User: The target is a YlbF family regulator from Gemmatimonadota.

Target sequence: MLEDKANELGRLIGQSPEYQGLKRTSDALNDDREAVALLQRMEKLRGEAQQLIQRGENPTEEMEKQLDELLEKIQQQSVYQRAVAAQENFDKLMLRVNQWIMDGMKKGAASPIITLS

Starting nanobody, numbered sequentially along the chain: QVQLVESGGGLVQAGGSLRLSCAASGFSINYYTMGWYRQAPGKQRELVAAIFLRGSTEYADFVEGRFTISRGNAKNTVYLQMNSLSVEDTAVYYCATIPSFGNPDLDDYWGQGTQVTVSS

The predicted pose of the binder on its target:
Amino acid sequence: MLEDKANELGRLIGQSPEYQGLKRTSDALNDDREAVALLQRMEKLRGEAQQLIQRGENPTEEMEKQLDELLEKIQQQSVYQRAVAAQENFDKLMLRVNQWIMDGMKKGAASPIITLS
Amino acid sequence: QVQLVESGGGLVQAGGSLRLSCAASGFSINYYTMGWYRQAPGKQRELVAAIFLRGSTEYADFVEGRFTISRGNAKNTVYLQMNSLSVEDTAVYYCATIPSFGNPDLDDYWGQGTQVTVSS
């Protein structure tokens, strides 16, 4: 019963425009060689900055400038813009779904059905 | 190692203010929707505020304009500015990534929490 309802909810989320858009835009982003190269460079530089932070140091001024330049470049890519927008739309859907589940739990905990005896 | 570490909690008088910080390591907050949650004794954990990938924000109704979520990308840190605090705001506050089902490259990360206590 509970498992079946959870799977049904998962199917509905998977059929949503938000999830389908997330899949489509993620695939497009991952197929774009320029965008992937920019993202990989950003991840490498972020990792180097994190190593400095772990040693009690700050990222260098050059590292921060390079991250800003890479961020500017990737934000100009339409494939990235669409992926970020789709991810945001999906995140908003899931936040709403979580709220609906929490509301349902509150109603279940207060339900007079449990108190009919 | 992936880690979220909250700070800035403490004891404050009603009507006062606190600023919570959540320092992330091991991942970039730029790739996640980030949120603040709270859990008061005997209550379920509840969302307080979210900041989405493009910087838009959402707040729980009980915030009533008193809190502001923000992020500092250079410091890889998420903030929660809390003003006009009341006793009902007393809780452990958690920083977290907001779940993004369907993206296998994203994981759910939670901090250990910071206590906020508002006295009358």
């Amino acid at each position: 019963m509970l498992e079946d309802k959870a799977n049904e909810l998962g199917r509905l989320i998977g059929q949503s425009p938000e999830y389908q858009g997330l899949k489509r835009t993620s695939d497009a982003l991952n197929d774009d060689r320029e965008a992937v190269a920019l993202l990989q460079r950003m991840e490498k530089l972020r990792g180097e900055a994190q190593q400095l932070i772990q040693r009690g140091e700050n990222p260098t001024e050059e590292m921060e400038k390079q991250l800003d330049e890479l961020l500017e470049k990737i934000q100009q890519q339409s494939v990235y813009q669409r992926a970020v927008a789709a991810q945001e739309n999906f995140d908003k859907l899931m936040l709403r779904v979580n709220q609906w589940i929490m509301d349902g739990m509150k109603k279940g905990a207060a339900s007079p059905i449990i108190t009919l005896s | 190692q992936v880690q979220l570490v909250e700070s800035g909690g403490g004891l404050v008088q009603a009507g006062g203010s606190l600023r919570l910080s959540c320092a992330a390591s091991g991942f970039s907050i730029n790739y996640y929707t980030m949120g603040w949650y709270r859990q008061a004794p005997g209550k379920q954990r509840e969302l307080v505020a979210a900041i989405f990938l493009r910087g838009s924000t959402e707040y729980a109704d009980f915030v009533e304009g008193r809190f502001t979520i923000s992020r500092g990308n250079a410091k890889n840190t998420v903030y929660l500015q809390m003003n006009s605090l009341s006793v009902e705001d007393t809780a452990v506050y958690y920083c977290a990534t907001i779940p993004s089902f369907g993206n296998p490259d994203l994981d759910d990360y939670w901090g250990q929490g910071t206590q906020v206590t508002v006295s009358s």

Model: All structures and binding changes here come from a model's predictions for each variant's interface, not from measurements.

User: What does G26H+L53Y+I98D+N103H do to the nanobody?

Model: Initially, the G26 backbone hydrogen-bonds to target Q50, and N103 to target Q87. L53 rests against target V84 and Q87, and I98 against target L95. The combination is predicted to impair binding severely. The model cannot place this variant reliably, so its contacts are unknown. Putting a charge beside the hydrophobic L95 is one plausible cost.

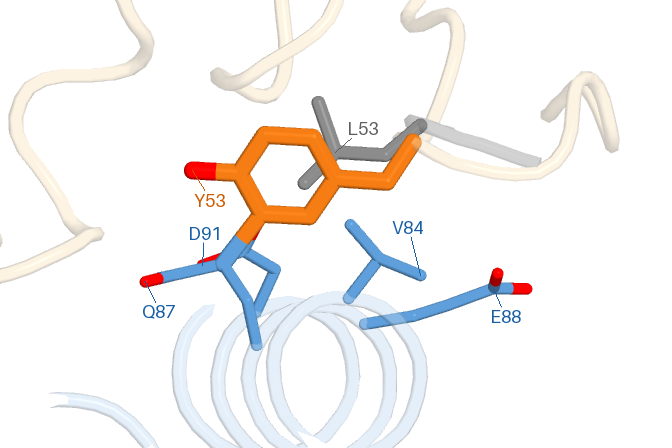
L53Y near target V84, Q87, E88 and D91, with the old side chain gray, the new one orange and target residues blue. Only one of the repeated predictions is pictured each time, with dashes for its possible hydrogen bonds; the text counts only contacts that most of the models share.

User: What about D107Q+D108L in CDR3?

Model: Neither aspartate keeps a consistent contact with the target. Replacing them is predicted to diminish binding, so the starting design remains the current lead. The variant's position is uncertain, and direct contacts do not explain the loss.

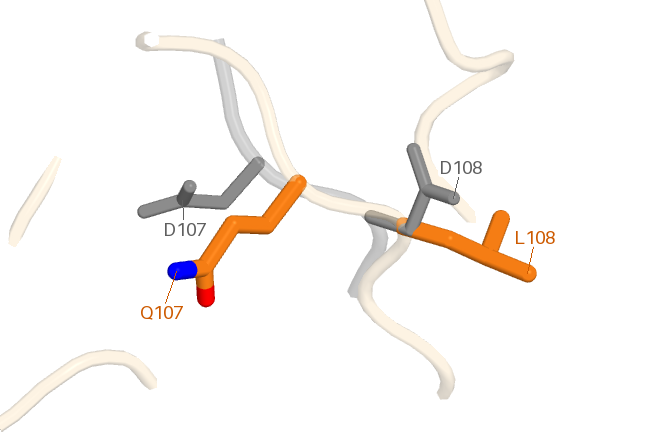
D107Q+D108L, with no target residue near enough to be shown.

User: And S28R+R54K?

Model: S28 in CDR1 lies against target R46. R54 in CDR2 leans on target V84, A85 and E88, holding E88 through a salt bridge and a backbone hydrogen bond. This pair is predicted to impair binding, and no dependable complex emerges. Lysine keeps the charge but may not match arginine's geometry, while the new R28 could repel target R46.

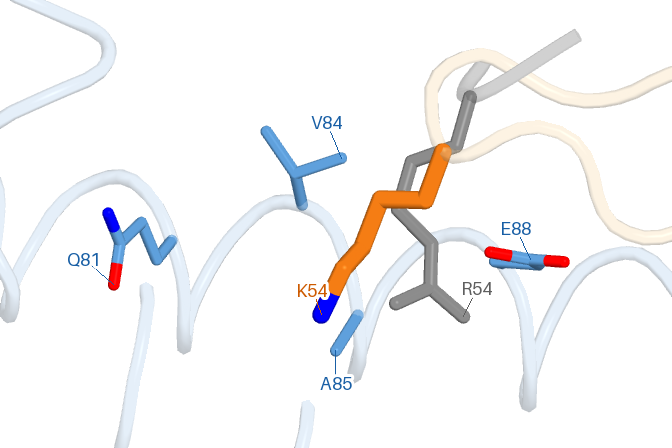
R54K beside target Q81, V84, A85 and E88.

User: How does F27Q+A50W+R54K+S56R fare?

Model: F27 only brushes target Q50, as A50 does target L95, while R54 and S56 both bond to target E88. The design is predicted to diminish binding sharply, leaving the new contacts unresolved. It may disrupt the bonding around E88, and tryptophan may be too large for alanine's space.

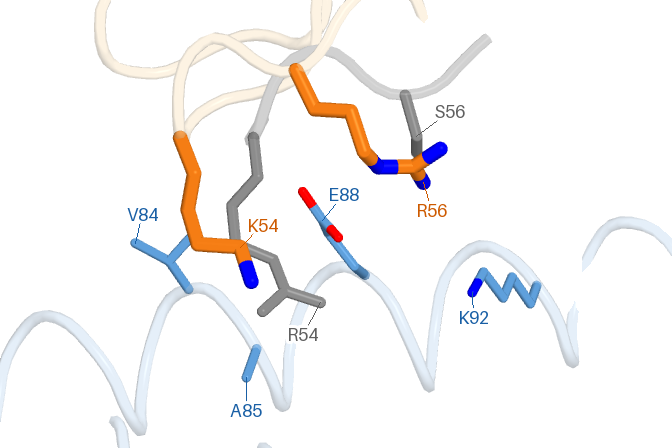
R54K+S56R near target V84, A85, E88 and K92.

User: What happens with G26A+S28N+T33D+L53Q?

Model: G26 and S28 meet target Q50 and R46, T33 in CDR1 hydrogen-bonds to target D91, and L53 in CDR2 covers target V84 and Q87. Together the mutations are predicted to impair binding. Without a trustworthy structure the cause is a guess, but D33 would put one negative charge next to another at target D91.

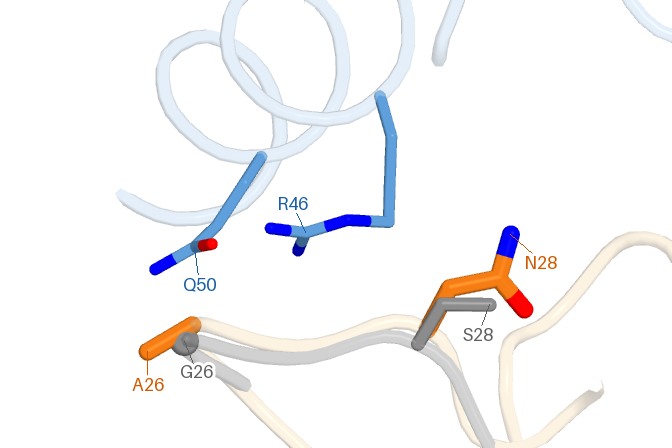
G26A+S28N near target R46 and Q50, with the variant overlaid on the earlier design's pose.

User: What about A50F+R54M, both in CDR2?

Model: A50 grazes target L95, and R54 pairs with target E88. Changing both is predicted to impair binding greatly, with no clear docking arrangement. Methionine is long and flexible but cannot form a salt bridge, and phenylalanine could add crowding.

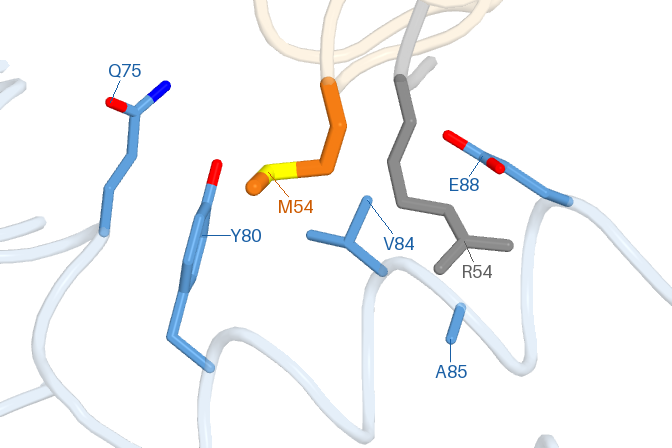
R54M with target Q75, Y80, V84, A85 and E88.

User: And Y31L+L53F?

Model: Y31 in CDR1 lies against target E43 and hydrogen-bonds to it, while L53 sits on target V84 and Q87. This design is predicted to diminish binding steeply. Its contacts are uncertain, but leucine has no hydroxyl to offer E43, and a rigid ring at binder position 53 may fit poorly.

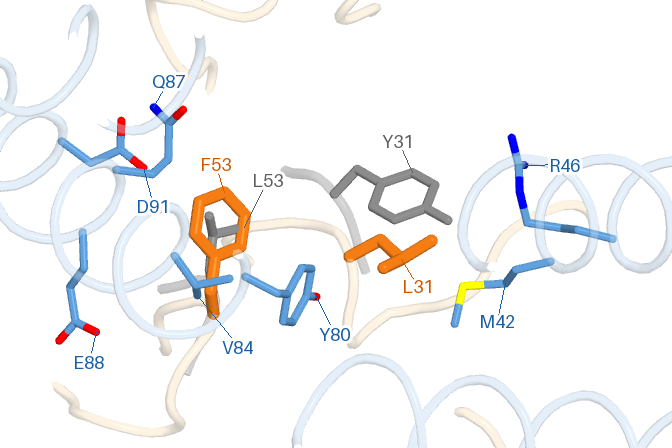
Y31L+L53F among target residues including M42, R46, V84 and Q87.

User: What comes of F52N+P99F+G102Y+N103S?

Model: F52 in CDR2 spans target E88, D91 and K92. In CDR3, P99 lightly meets target D91 and M94, G102 skims target Y19, and N103 hydrogen-bonds to target Q87. The set is predicted to impair binding heavily and yields no reliable placement. Losing F52's broad ring may matter, though the CDR3 mutations could equally be responsible.

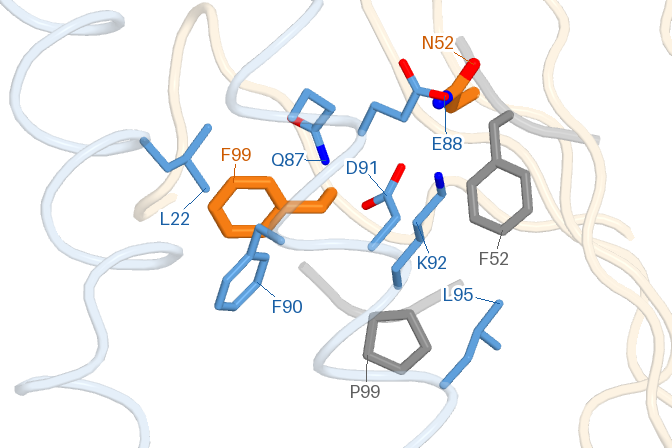
F52N+P99F near target residues including E88, F90, D91 and K92.

User: How about A50P+R54A+E58L+L106T?

Model: R54 supplies the salt bridge to target E88. The others make marginal contacts: A50 with target L95, E58 with target K92 and L95, and L106 with target Q87. These mutations are predicted to diminish binding drastically, and the model settles on no firm arrangement. Alanine cannot keep the salt bridge, and proline may distort the strand leading into the CDR2 loop.

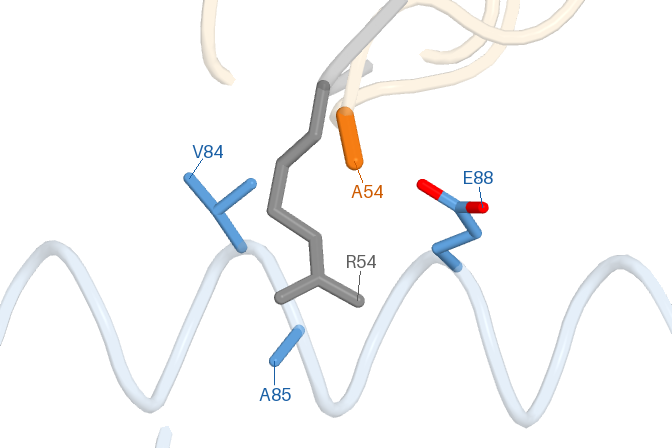
R54A beside target V84, A85 and E88.

User: What does P99G+S100R+G102L+L106F do?

Model: Of these CDR3 residues, S100 hydrogen-bonds to target Q87, while P99, G102 and L106 only skim the target. The design is predicted to boost binding and becomes the current lead, carrying all four mutations forward.

L102 now nestles against target S26 and L29, and both it and R100 form backbone hydrogen bonds with target Q87. G99 grazes target D91, and F106 has no stable contact. Binder F101 trades target M94 for L29, Y80 and A83, while binder N103 loses its bond to Q87. The loop seems to reseat with more hydrophobic contact, though no single mutation can take the credit.

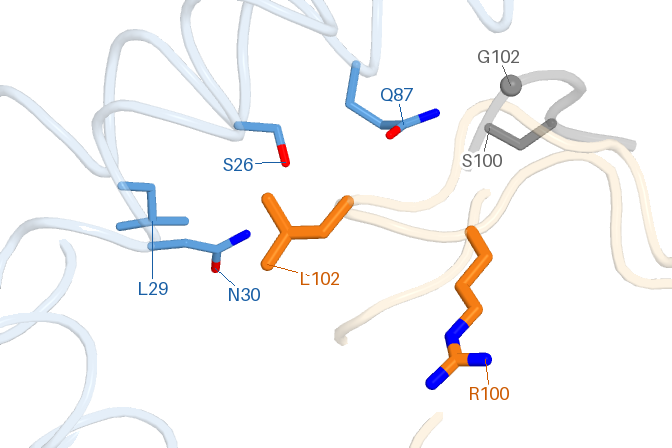
S100R+G102L near target S26, L29, N30 and Q87, with the old binder overlaid on the new pose.

User: From there, what about N30E+P104Y?

Model: N30 in CDR1 has no regular partner, and P104 in CDR3 rests on target Y19 and L22. The pair is predicted to leave binding essentially unchanged and is not kept. E30 finds no partner either, and Y104 only brushes L22. Binder Y31 gains a hydrogen bond to target R46 as binder S28 loses contact with it, so gains and losses may cancel.

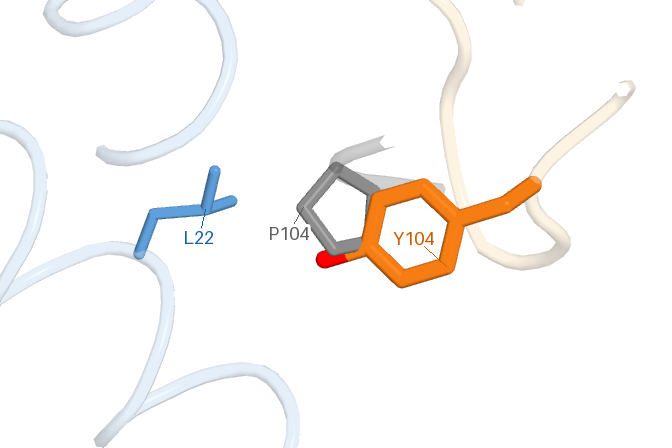
P104Y beside target L22, with the old binder overlaid on the new pose.

User: And F52N+F101T?

Model: In the current lead, F52 covers target E88, D91, K92 and L95, and F101 sits among target L29, Y80, A83, V84 and Q87. Replacing both is predicted to impair binding severely. No credible complex results, probably because small polar side chains cannot cover the surfaces these rings do.

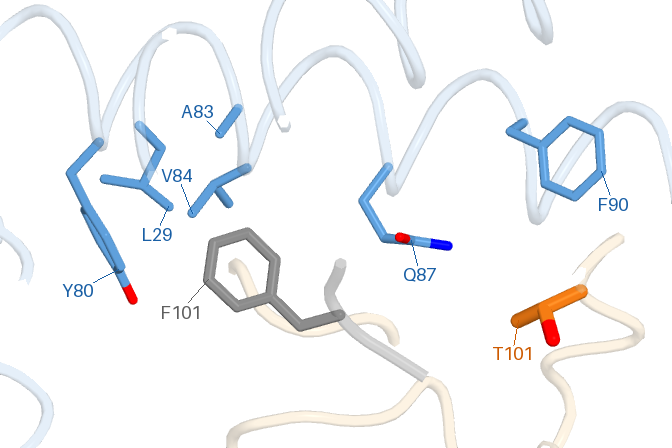
F101T near target residues including L29, Y80, A83 and V84, with the variant overlaid on the earlier design's pose.

User: How does R54Y+F101K compare?

Model: R54 lies along target V84 and A85 and pairs with E88, while F101 occupies the patch around target L29, Y80 and A83. The design is predicted to diminish binding greatly, and its contacts cannot be assigned. Tyrosine lacks the charge for a salt bridge and lysine brings charge to a largely nonpolar site, so either could hurt.

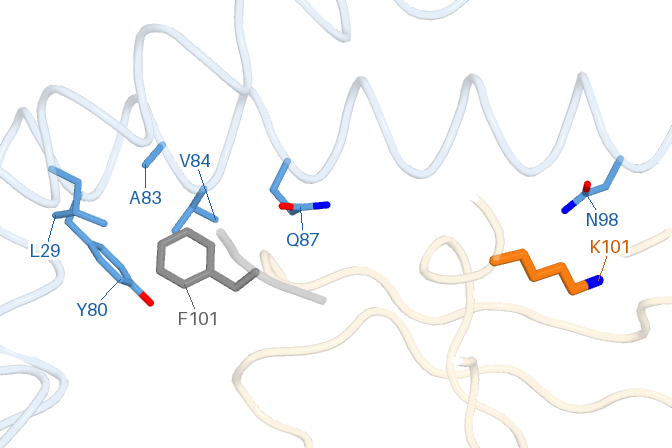
F101K near target residues including L29, Y80, A83 and V84, with the variant overlaid on the earlier design's pose.

User: What about Y31L+T33R?

Model: Y31 touches target L39 and hydrogen-bonds to target E43, and T33 hydrogen-bonds to target D91. These CDR1 mutations are predicted to impair binding sharply, leaving the docking uncertain. Arginine might seem a natural partner for D91, but it may not fit where threonine does, and the tyrosine hydroxyl is lost too.

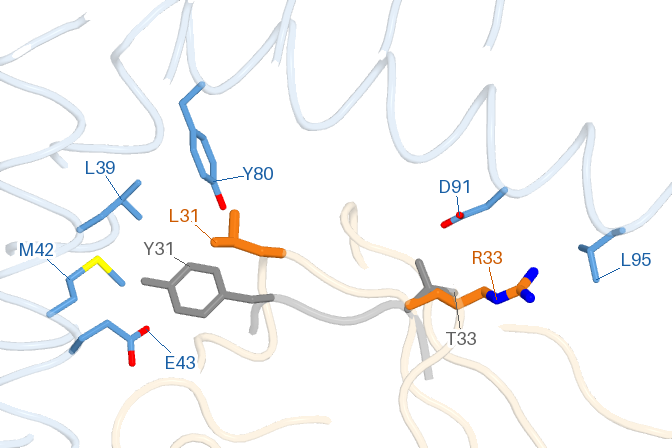
Y31L+T33R among target residues including L39, E43 and D91.

User: And F52L+R54Y?

Model: F52 covers the target helix from E88 to L95, and R54 forms the neighbouring salt bridge. This pair is predicted to diminish binding steeply, with no dependable view of the interface. Leucine stays hydrophobic but offers less surface, although losing arginine's charge might account for the drop by itself.

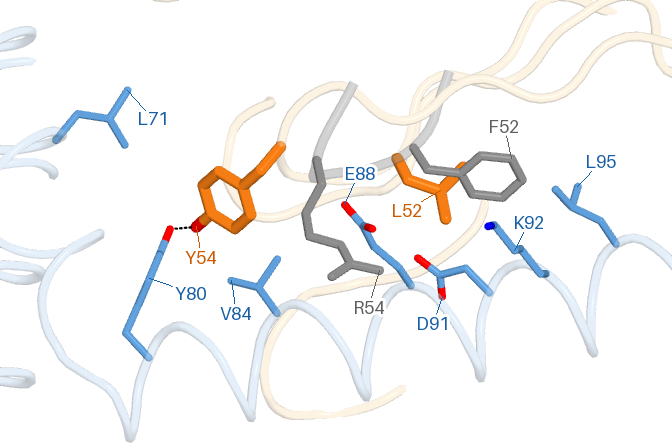
F52L+R54Y near target residues including V84, E88, K92 and L95.

User: What is the effect of N30R+L53P?

Model: N30 has no lasting contact, while L53 meets target V84 and Q87. The mutations are predicted to impair binding heavily, and the binder's position is unclear. Proline may bend CDR2 between F52 and R54, and arginine could be unwelcome near target R46.

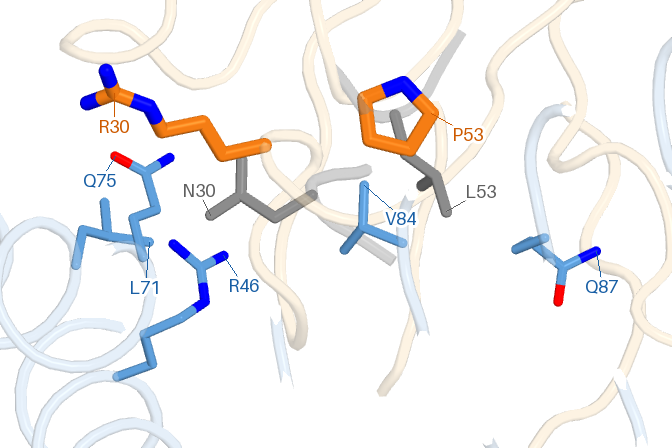
N30R+L53P with target residues including R46, V84 and Q87.

User: How about P104F+D107Q?

Model: P104 rests on target Y19 and L22, and D107 has no consistent partner. This design is predicted to improve binding, so both mutations join the current lead.

F104 keeps those contacts and also reaches target K23 and F90, whereas Q107 just grazes target N98. Elsewhere, binder Q44 meets target K106, binder E58 forms a salt bridge with target K92, and binder N103 gains a backbone hydrogen bond to target Q87. The ring plausibly fills a hydrophobic patch that suits the more polar tyrosine less well, but neither substitution is tested alone.

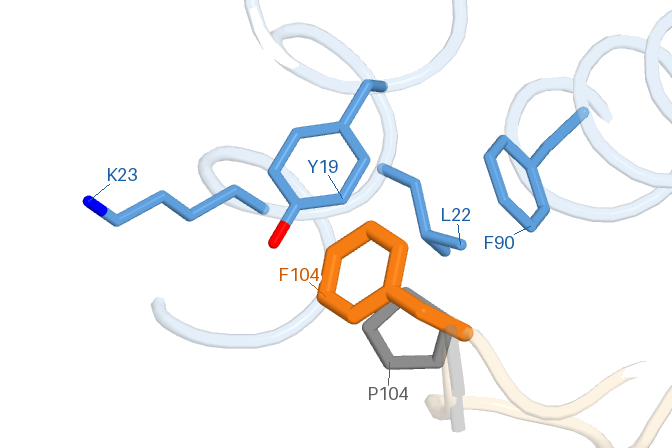
P104F among target Y19, L22, K23 and F90.

User: What does N30G+E58I do?

Model: In the current lead, N30 lies against target R46, and E58 in CDR2 has its salt bridge to target K92. The pair is predicted to boost binding, and both mutations are kept. G30 only brushes R46, and I58 lightly touches target L95. These sparser contacts do not explain the gain.

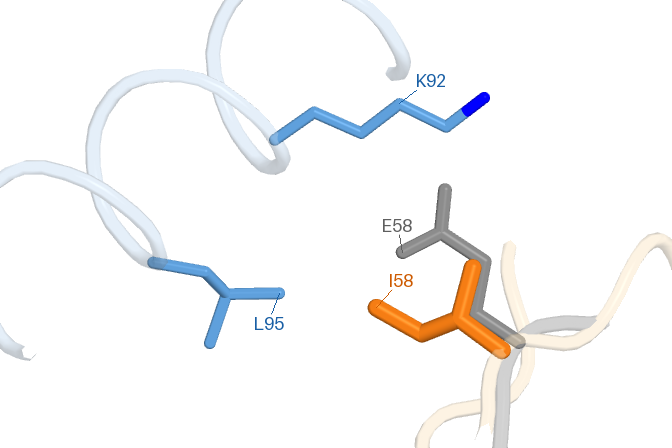
E58I beside target K92 and L95.

User: Which design is best overall?

Model: The current lead, N30G+E58I+P99G+S100R+G102L+P104F+L106F+D107Q, is predicted to improve binding greatly over the start, with moderate confidence in its modelled interface.

Its sequence: QVQLVESGGGLVQAGGSLRLSCAASGFSIGYYTMGWYRQAPGKQRELVAAIFLRGSTIYADFVEGRFTISRGNAKNTVYLQMNSLSVEDTAVYYCATIGRFLNFDFQDYWGQGTQVTVSS

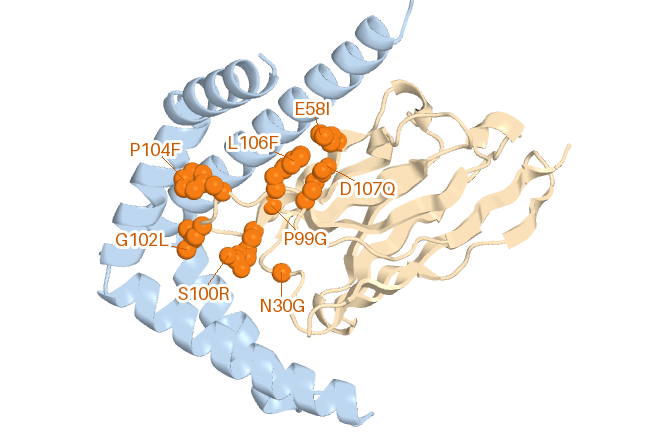
The final complex, with the target pale blue, the binder pale orange and side chains that differ from the start as orange spheres.

User: What does this target want from a binder?

Model: The predictions favor a CDR3 that lays large hydrophobic side chains on the target's helices. Binder F101 sits on target Y80, A83, V84 and Q87, L102 on target S26 and L29, and F104 on target Y19, L22, K23 and F90. In the final model, F106 also reaches target M94, L95 and N98, and backbone hydrogen bonds link binder R100, L102 and N103 to target Q87.

They also favor polar partners for the target's acidic residues: binder Y31 for E43, the compact T33 for D91, and the positive R54 with the small S56 for E88. Binder F52 supplies an aromatic face, flanked by the aliphatic L53, while I98 and framework L47 cover target L95. Framework Q44 meets target M102 and K106. Binder positions 30 and 58 appear more tolerant.

The predictions disfavor designs that replace binder Y31, T33, F52, L53, R54 or F101, put bulk or proline at position 50, or bring charge to hydrophobic contacts. Because every design changes several residues, each of these preferences remains an inference.